# Substitutions in a minibinder against a VRR-NUC domain-containing protein

The target was a VRR-NUC domain-containing protein from a marine sediment metagenome.

Target sequence: MTRANPEFALQCAAAEFLSWALPDDIPYTHLPMGGKRDKATAGKLKAMGVNPGWPDFEILIPDGVTLRIEMKTEKGNLSKAQEAFHQRAKALGHPIYIARSVARVQEILEHHGITLKARVA

Starting binder sequence: DEEKEYYVRSFSPVISVMAFDFLDEAKENGLKEATRTSTIIVEDKGKIVEITFHLVLKDGEYTMTADVEVKPN

Computed backbone of the complex, before any changes:
């Protein structure tokens, strides 16, 4: 049995986990900057200023901090656009986490002192 | 070509990933039969969700079942 789109499955799992676990006052979103699109839609998004390489999730936590998390499978590599964005973001003081599991997303949130409503074990 | 691909159809992406992670480990270790329990702790409701996966390799094909039990935390 083989998963058809393991990174998509991992992103969906992370999204579900965030919906369970984040306190109600912590907003978050997936940034759907990638994915397959027809040419008309892709052209529209580019004209609106969508740029490649941005991470999968942004989470707004206390003290003006935004957490940015890129989900990758165990064998997944960053694209060139993702690498470039990660380097620039780090240089500007906005590091991006890479998470290869739901448990890692949990660890990142706990590291930042967020009390979670649900946990995986 | 993705014609042979299987995926777990699930109402929970988290549980689906747990199932596939278990399946991947079973394949890596050559297991023909295995059982694993995974846990979701629901802190705000005082519940523990235990998912017990049962995996069997038969005629070259894995099958998996899951038993879900909800307990007080």
């Amino acid at each position: 049995m083989t998963r058809a789109n393991p990174e998509f499955a991992l992103q969906c799992a992370a999204a579900e986990f965030l919906s369970w676990a984040l306190p109600d006052d912590i907003p978050y979103t997936h940034l759907p900057m990638g994915g397959k699109r027809d040419k008309a839609t892709a052209g529209k998004l580019k004209a609106m200023g969508v740029n490649p390489g941005w991470p999968d999730f942004e989470i707004l936590i206390p003290d003006g901090v935004t957490l940015r998390i890129e989900m990758k499978t165990e064998k997944g590599n960053l694209s060139k656009a993702q690498e470039a964005f990660h380097q620039r973001a780090k240089a500007l003081g906005h590091p991006i986490y890479i998470a290869r599991s739901v448990a890692r997303v949990q660890e990142i949130l706990e590291h930042h002192g967020i009390t979670l409503k649900a946990r995986v074990a | 070509d993705e014609e042979k691909e299987y995926y777990v159809r699930s109402f929970s992406p988290v549980i689906s990933v747990m199932a596939f992670d278990f399946l991947d480990e079973a394949k890596e270790n050559g297991l023909k039969e295995a059982t694993r329990t995974s846990t979701i702790i629901v802190e705000d409701k005082g519940k523990i969700v235990e998912i017990t996966f049962h995996l069997v390799l038969k005629d070259g094909e894995y099958t998996m079942t899951a038993d879900v039990e909800v307990k007080p935390n």

All structures and binding changes described here were computational predictions, not experimental observations.

## V to F at position 42

Binder V42, on the first strand, only grazed target K117 and A118. Phenylalanine left the predicted hold tighter than that of the starting design. F42 packed against target W20 and A118, suggesting that the ring reached a surface valine could not. This variant became the reference, the best design so far and the basis for further substitutions.

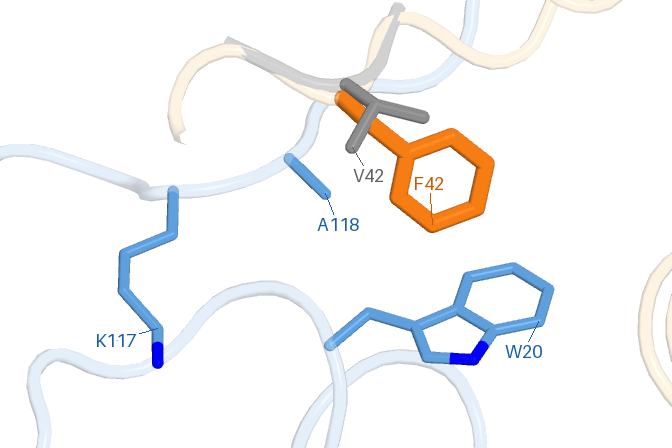
V to F at position 42, with the old side chain gray, the new one orange, and target W20, K117 and A118 blue. Here and below, any dashes link polar atoms that lie close in one sampled model; the description keeps to bonds found in a majority of the models.

## T to E at position 39

Binder strand residue T39 paired backbones with target A121 and rested against it. Glutamate was predicted to do essentially nothing to binding, and the reference stood. E39 lost the packing but kept the backbone hydrogen bond, which may have mattered more.

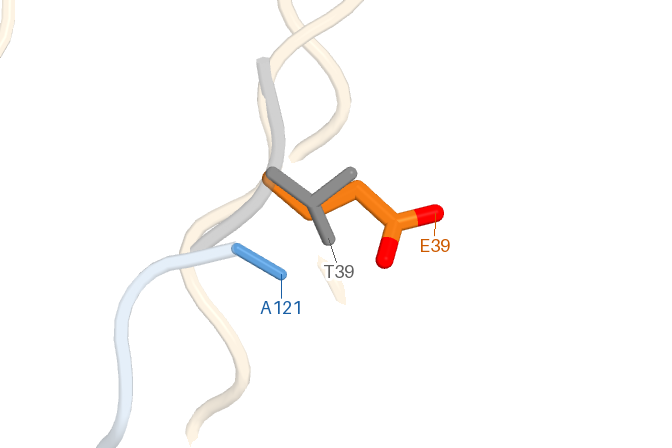
T to E at position 39, beside target A121.

## Y to R at position 7 and V to F at position 14

In the binder's first helix, Y7 hydrogen-bonded to target E16, while V14 contacted target A13, E16, F17 and W20. With arginine and phenylalanine, predicted binding was sharply down. The complex could not be modelled reliably, so neither substitution could be singled out, although crowding at position 14 was plausible.

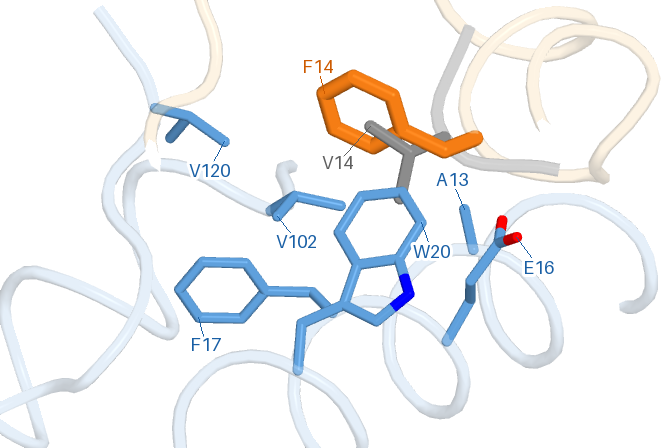
V to F at position 14, among target A13, E16, F17 and W20.

## V to Y at position 14 and F to L at position 42

Binder V14 lay against the target helix, and binder F42 against target W20 and A118. For tyrosine with leucine, the computed verdict was unfavorable. Y14 contacted target V102 and V120 instead of that helix, and L42 kept only W20. Either change could have loosened the fit.

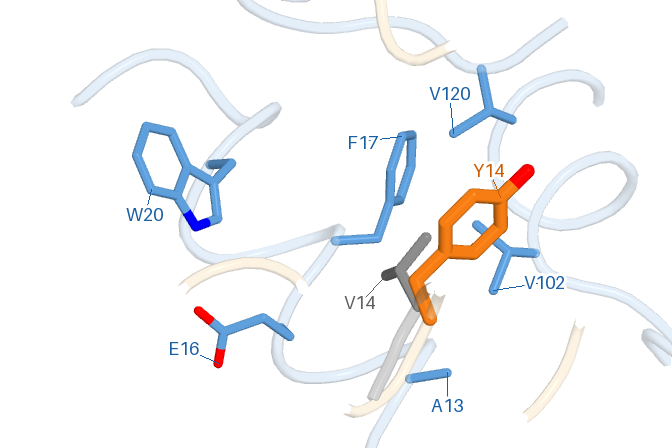
V to Y at position 14, with target A13, E16, F17, W20, V102 and V120.

## T to S at position 39 and F to V at position 42

This step shortened binder T39, which touched target A121, and F42, which touched target W20 and A118. The variant was predicted to bind far more weakly than the reference. S39 kept only its backbone bond, and V42 no longer reached W20. Given the first step, removing the ring probably explained part of the drop.

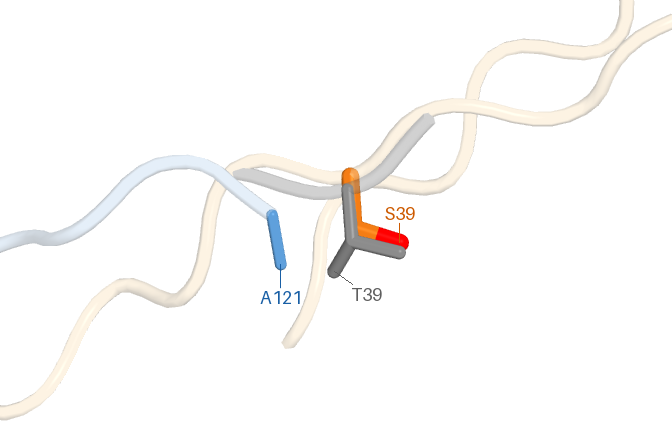
T to S at position 39, beside target A121.

## P to K at position 13 and V to I at position 14

Binder P13 rested on target C12, A13 and E16, next to the patch covered by binder V14. Lysine with isoleucine made a predicted equivalent of the reference, which was retained. K13 added a backbone hydrogen bond to target E16. I14 lost target W20 as binder S10 and F11 gained it, so the changes may have balanced.

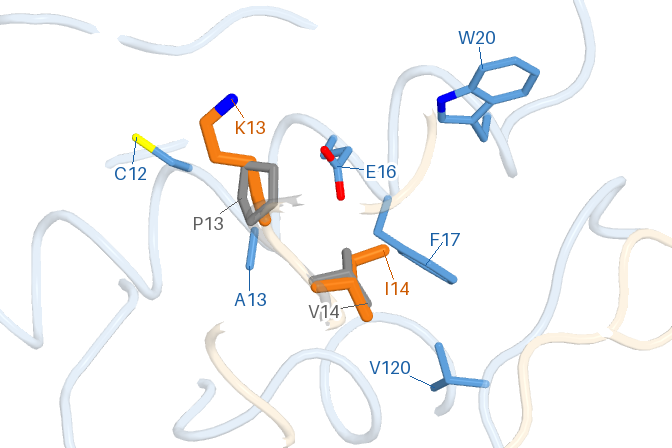
P to K at position 13 and V to I at position 14, with target C12, A13, E16, F17 and W20.

## I to T at position 41

Binder I41 paired backbones with target R119. Threonine left the modelled hold much looser than that of the reference. The bond survived, but packing on target K117, V120 and A121 diminished elsewhere. Isoleucine may have helped to seat the strand.

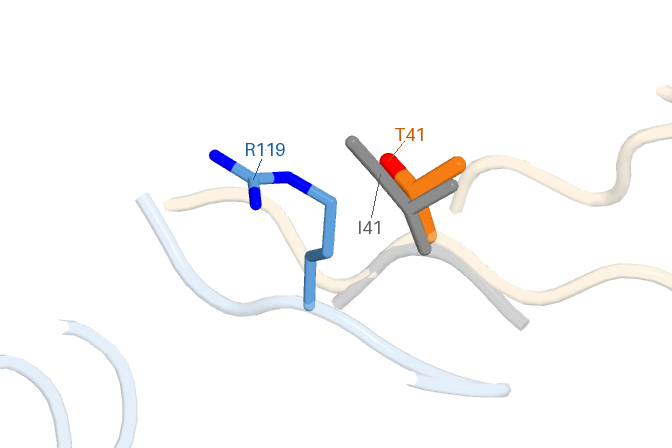
I to T at position 41, beside target R119.

## S to F at position 38

Binder strand residue S38 scarcely reached target A121. Phenylalanine was predicted to reduce binding greatly. F38 made no closer contact, and the same packing was lost as in the preceding step, perhaps because the bulky ring displaced the strand.

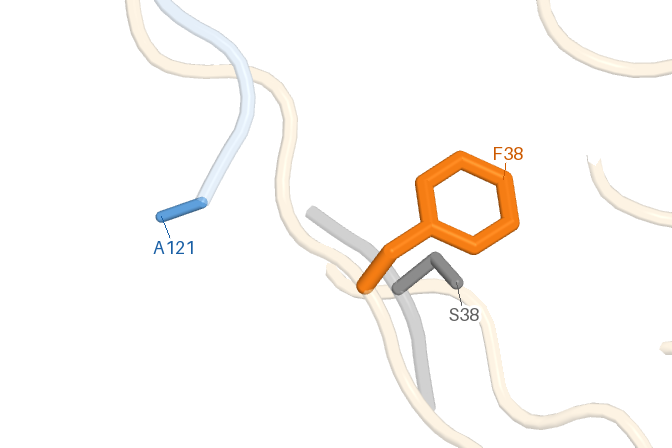
S to F at position 38, near target A121.

## I to F at position 40 and D to N at position 44

Binder I40 leaned on target W20 from the strand, and loop residue D44 paired backbones with target K117. With phenylalanine and asparagine, computed binding was far down. No dependable bound arrangement emerged, leaving the cause unresolved.

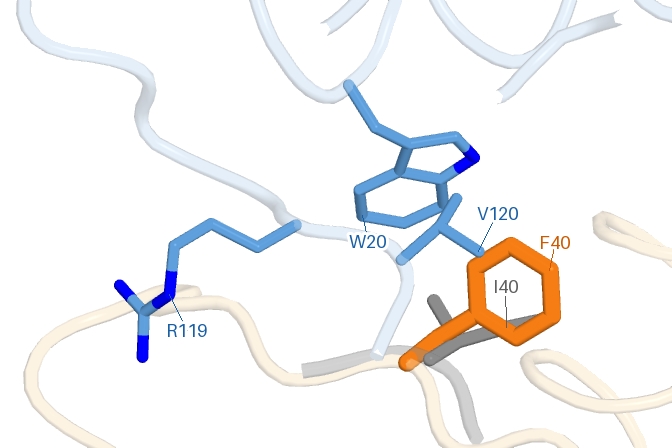
I to F at position 40, with target W20, R119 and V120.

## I to V at position 40 and I to H at position 41

The binder's adjacent isoleucines met target W20 and R119, respectively. For valine with histidine, the predicted verdict was unfavorable. Both contacts persisted, although binder T39 stopped packing against target A121. Reduced hydrophobic bulk at either position may have unsettled the strand.

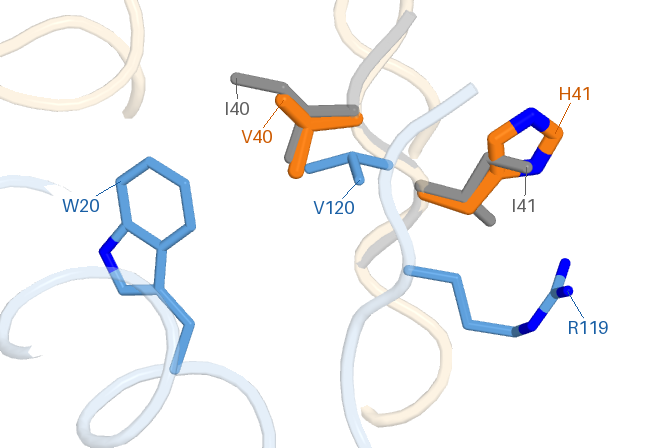
I to V at position 40 and I to H at position 41, with target W20, R119 and V120.

## D to K at position 44

Binder D44 lay against target K117 and bonded to its backbone. The lysine variant was expected to bind more weakly than the reference. K44 formed a salt bridge with target D24, but lost the backbone bond and brought positive charge near K117. Those costs apparently outweighed the new ion pair.

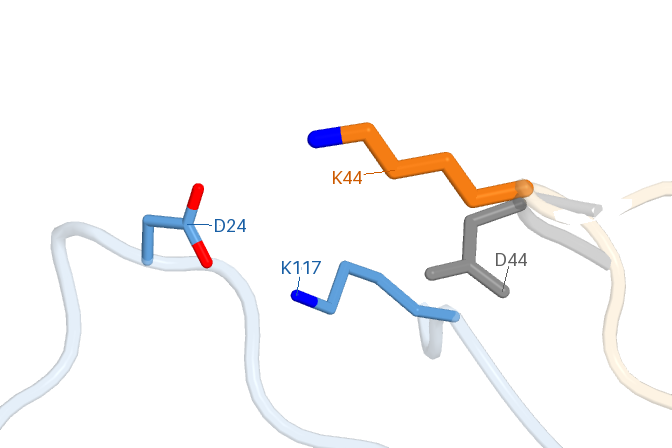
D to K at position 44, with target D24 and K117.

## I to T at position 40

Binder I40 made a nonpolar contact with target W20. Relative to the reference, threonine made a much poorer binder in the prediction. Its placement on the target was uncertain, but a smaller, polar side chain plausibly suited this hydrophobic site badly.

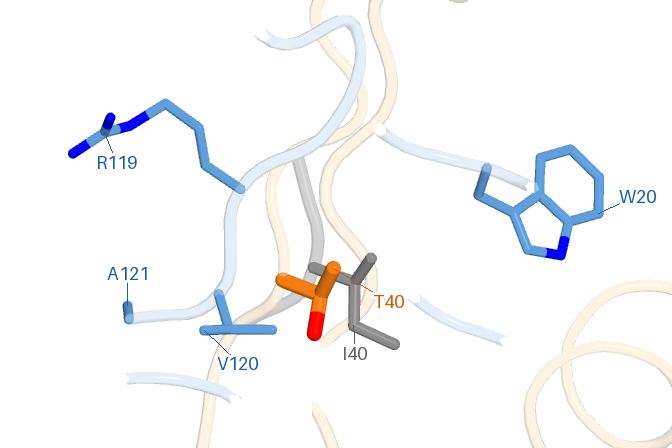
I to T at position 40, with target W20, R119, V120 and A121.

## E to D at position 43

Binder loop residue E43 packed against target K117 and paired with its backbone. Aspartate left the predicted hold far looser. The charge was conserved, so side-chain length or backbone preference may have mattered, but there was no reliable complex to inspect.

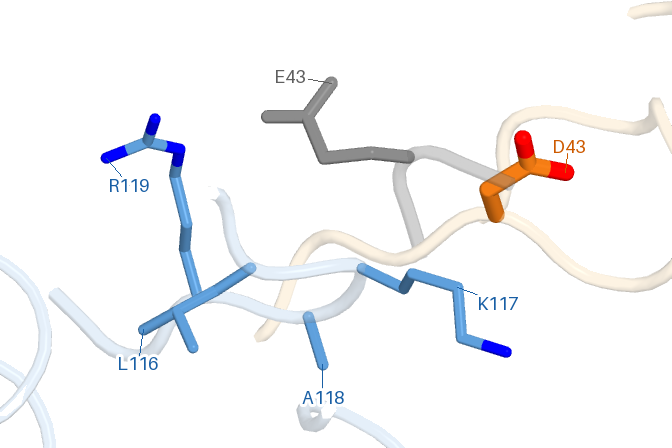
E to D at position 43, with target L116, K117, A118 and R119.

## P to H at position 13 and S to N at position 38

Binder P13 touched target C12, A13 and E16, while binder S38 brushed target A121. Histidine with asparagine was predicted to enhance binding, and this variant became the reference. H13 kept the packing and added a backbone hydrogen bond to E16, whereas N38 remained peripheral. Binder Y6 and S10 engaged target W20 as binder V14 released it. Freeing the backbone NH that proline lacks may have helped, but lysine had earlier made that bond without net benefit, and neither substitution was tested alone.

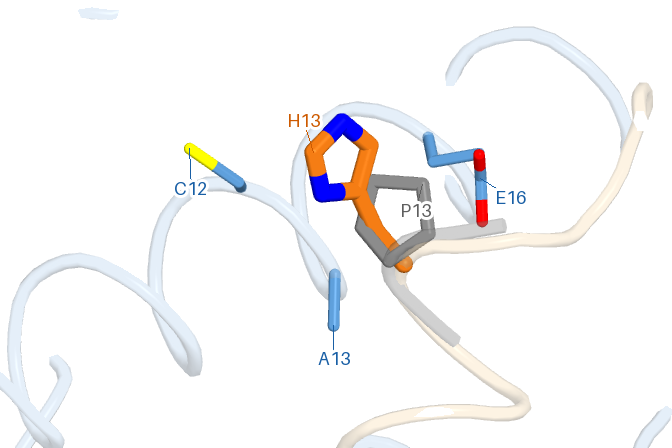
P to H at position 13, with target C12, A13 and E16.

## H to K at position 13

Binder H13 covered target C12, A13 and E16. The lysine variant and the new reference were predicted to bind about equally, so histidine stayed. K13 preserved those contacts and added a salt bridge to E16, whose benefit may have been offset by the cost of shedding water.

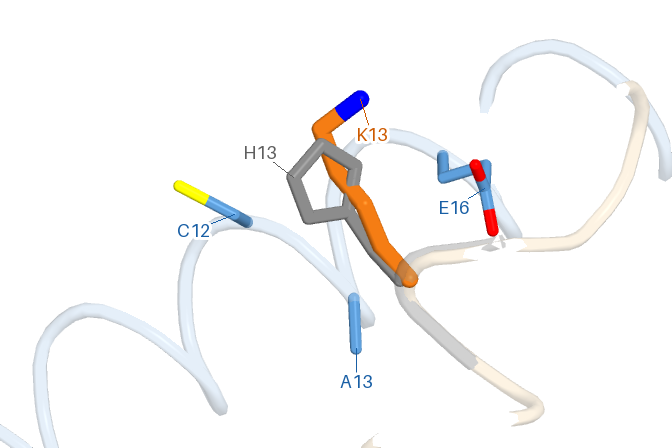
H to K at position 13, with target C12, A13 and E16.

## L to Y at position 23

Binder helix residue L23 touched target M1. For tyrosine, the computed verdict was neutral, and leucine was retained. Y23 added a hydrogen bond to the M1 backbone, perhaps worth little at a potentially mobile chain end.

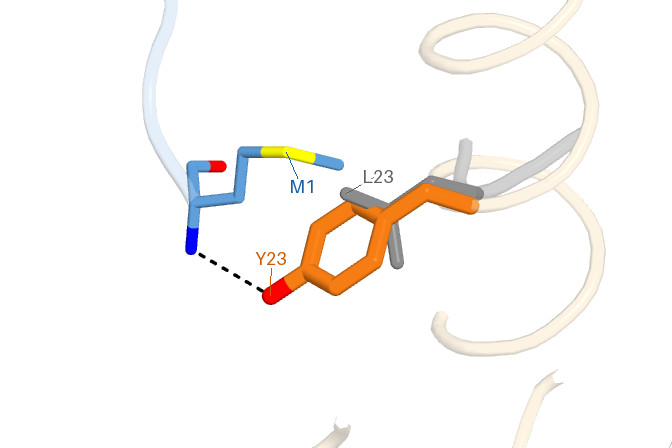
L to Y at position 23, beside target M1.

## F to L at position 11

Binder helix residue F11 sat against target F17 and W20. The leucine variant was predicted to bind about as well as the reference and was not carried forward. L11 kept only W20, but contacts regained by binder S12, T39 and I40 may have compensated.

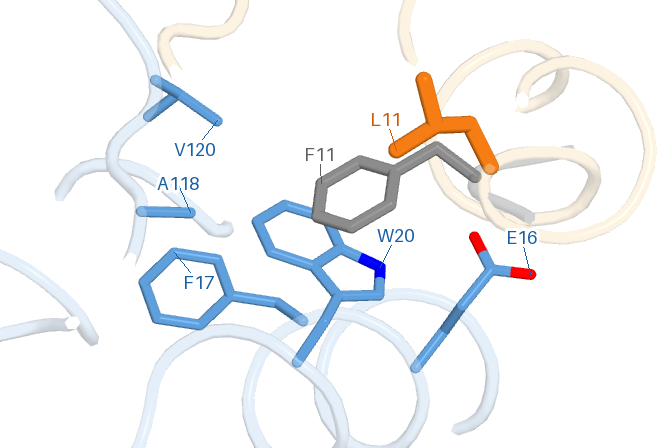
F to L at position 11, with target E16, F17, W20, A118 and V120.

## V to T at position 14

Binder V14 packed against target A13 and F17. Relative to the reference, threonine made a poorer predicted binder. T14 gained another hydrogen bond to target E16 but lost that packing. Because the two residues are similar in size, the site probably favored nonpolar character.

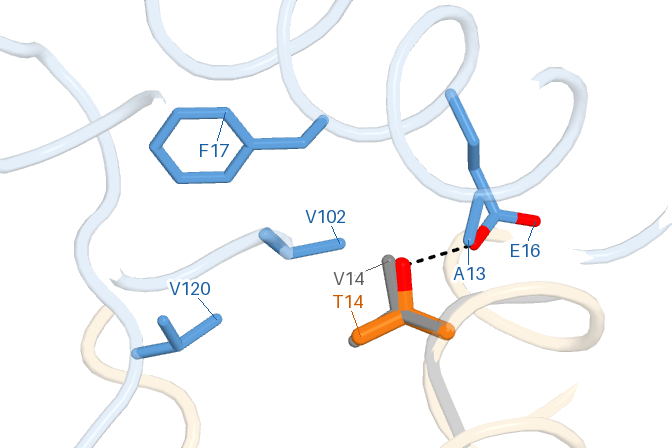
V to T at position 14, with target A13, E16 and F17.

## The final design and the target's preferences

The best design carried V to F at position 42, P to H at position 13 and S to N at position 38. Its predicted binding was far better than that of the start.

Final binder sequence: DEEKEYYVRSFSHVISVMAFDFLDEAKENGLKEATRTNTIIFEDKGKIVEITFHLVLKDGEYTMTADVEVKPN

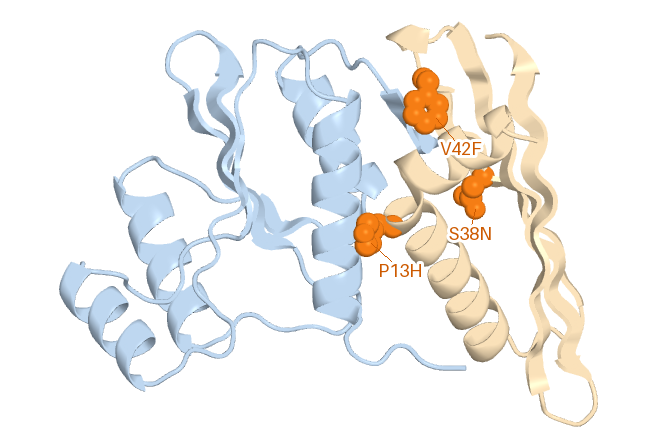
The final complex, with the target pale blue, the binder pale orange and side chains differing from the start as orange spheres.

The predictions favored a binder strand and loop that paired backbones with target A121, R119 and K117 through positions 39, 41, 43 and 44. Phenylalanine at binder position 42, against target W20, was the only gain traced to a single substitution. Isoleucine was preferred at 40 and 41, glutamate at 43 and aspartate at 44.

On the binder helix, the predictions favored a compact nonpolar residue at 14, facing target A13 and F17. Position 13 accepted histidine or lysine, each with a backbone bond to target E16, while 11 and 23 accepted leucine or an aromatic residue.

Predicted binding fell in variants with aromatic residues at binder position 14, phenylalanine at 38 or 40, threonine at 14, 40 or 41, a shorter acid at 43, or lysine at 44. Added side-chain hydrogen bonds and salt bridges brought no predicted gain on their own, so nonpolar packing and backbone pairing appeared most worth preserving.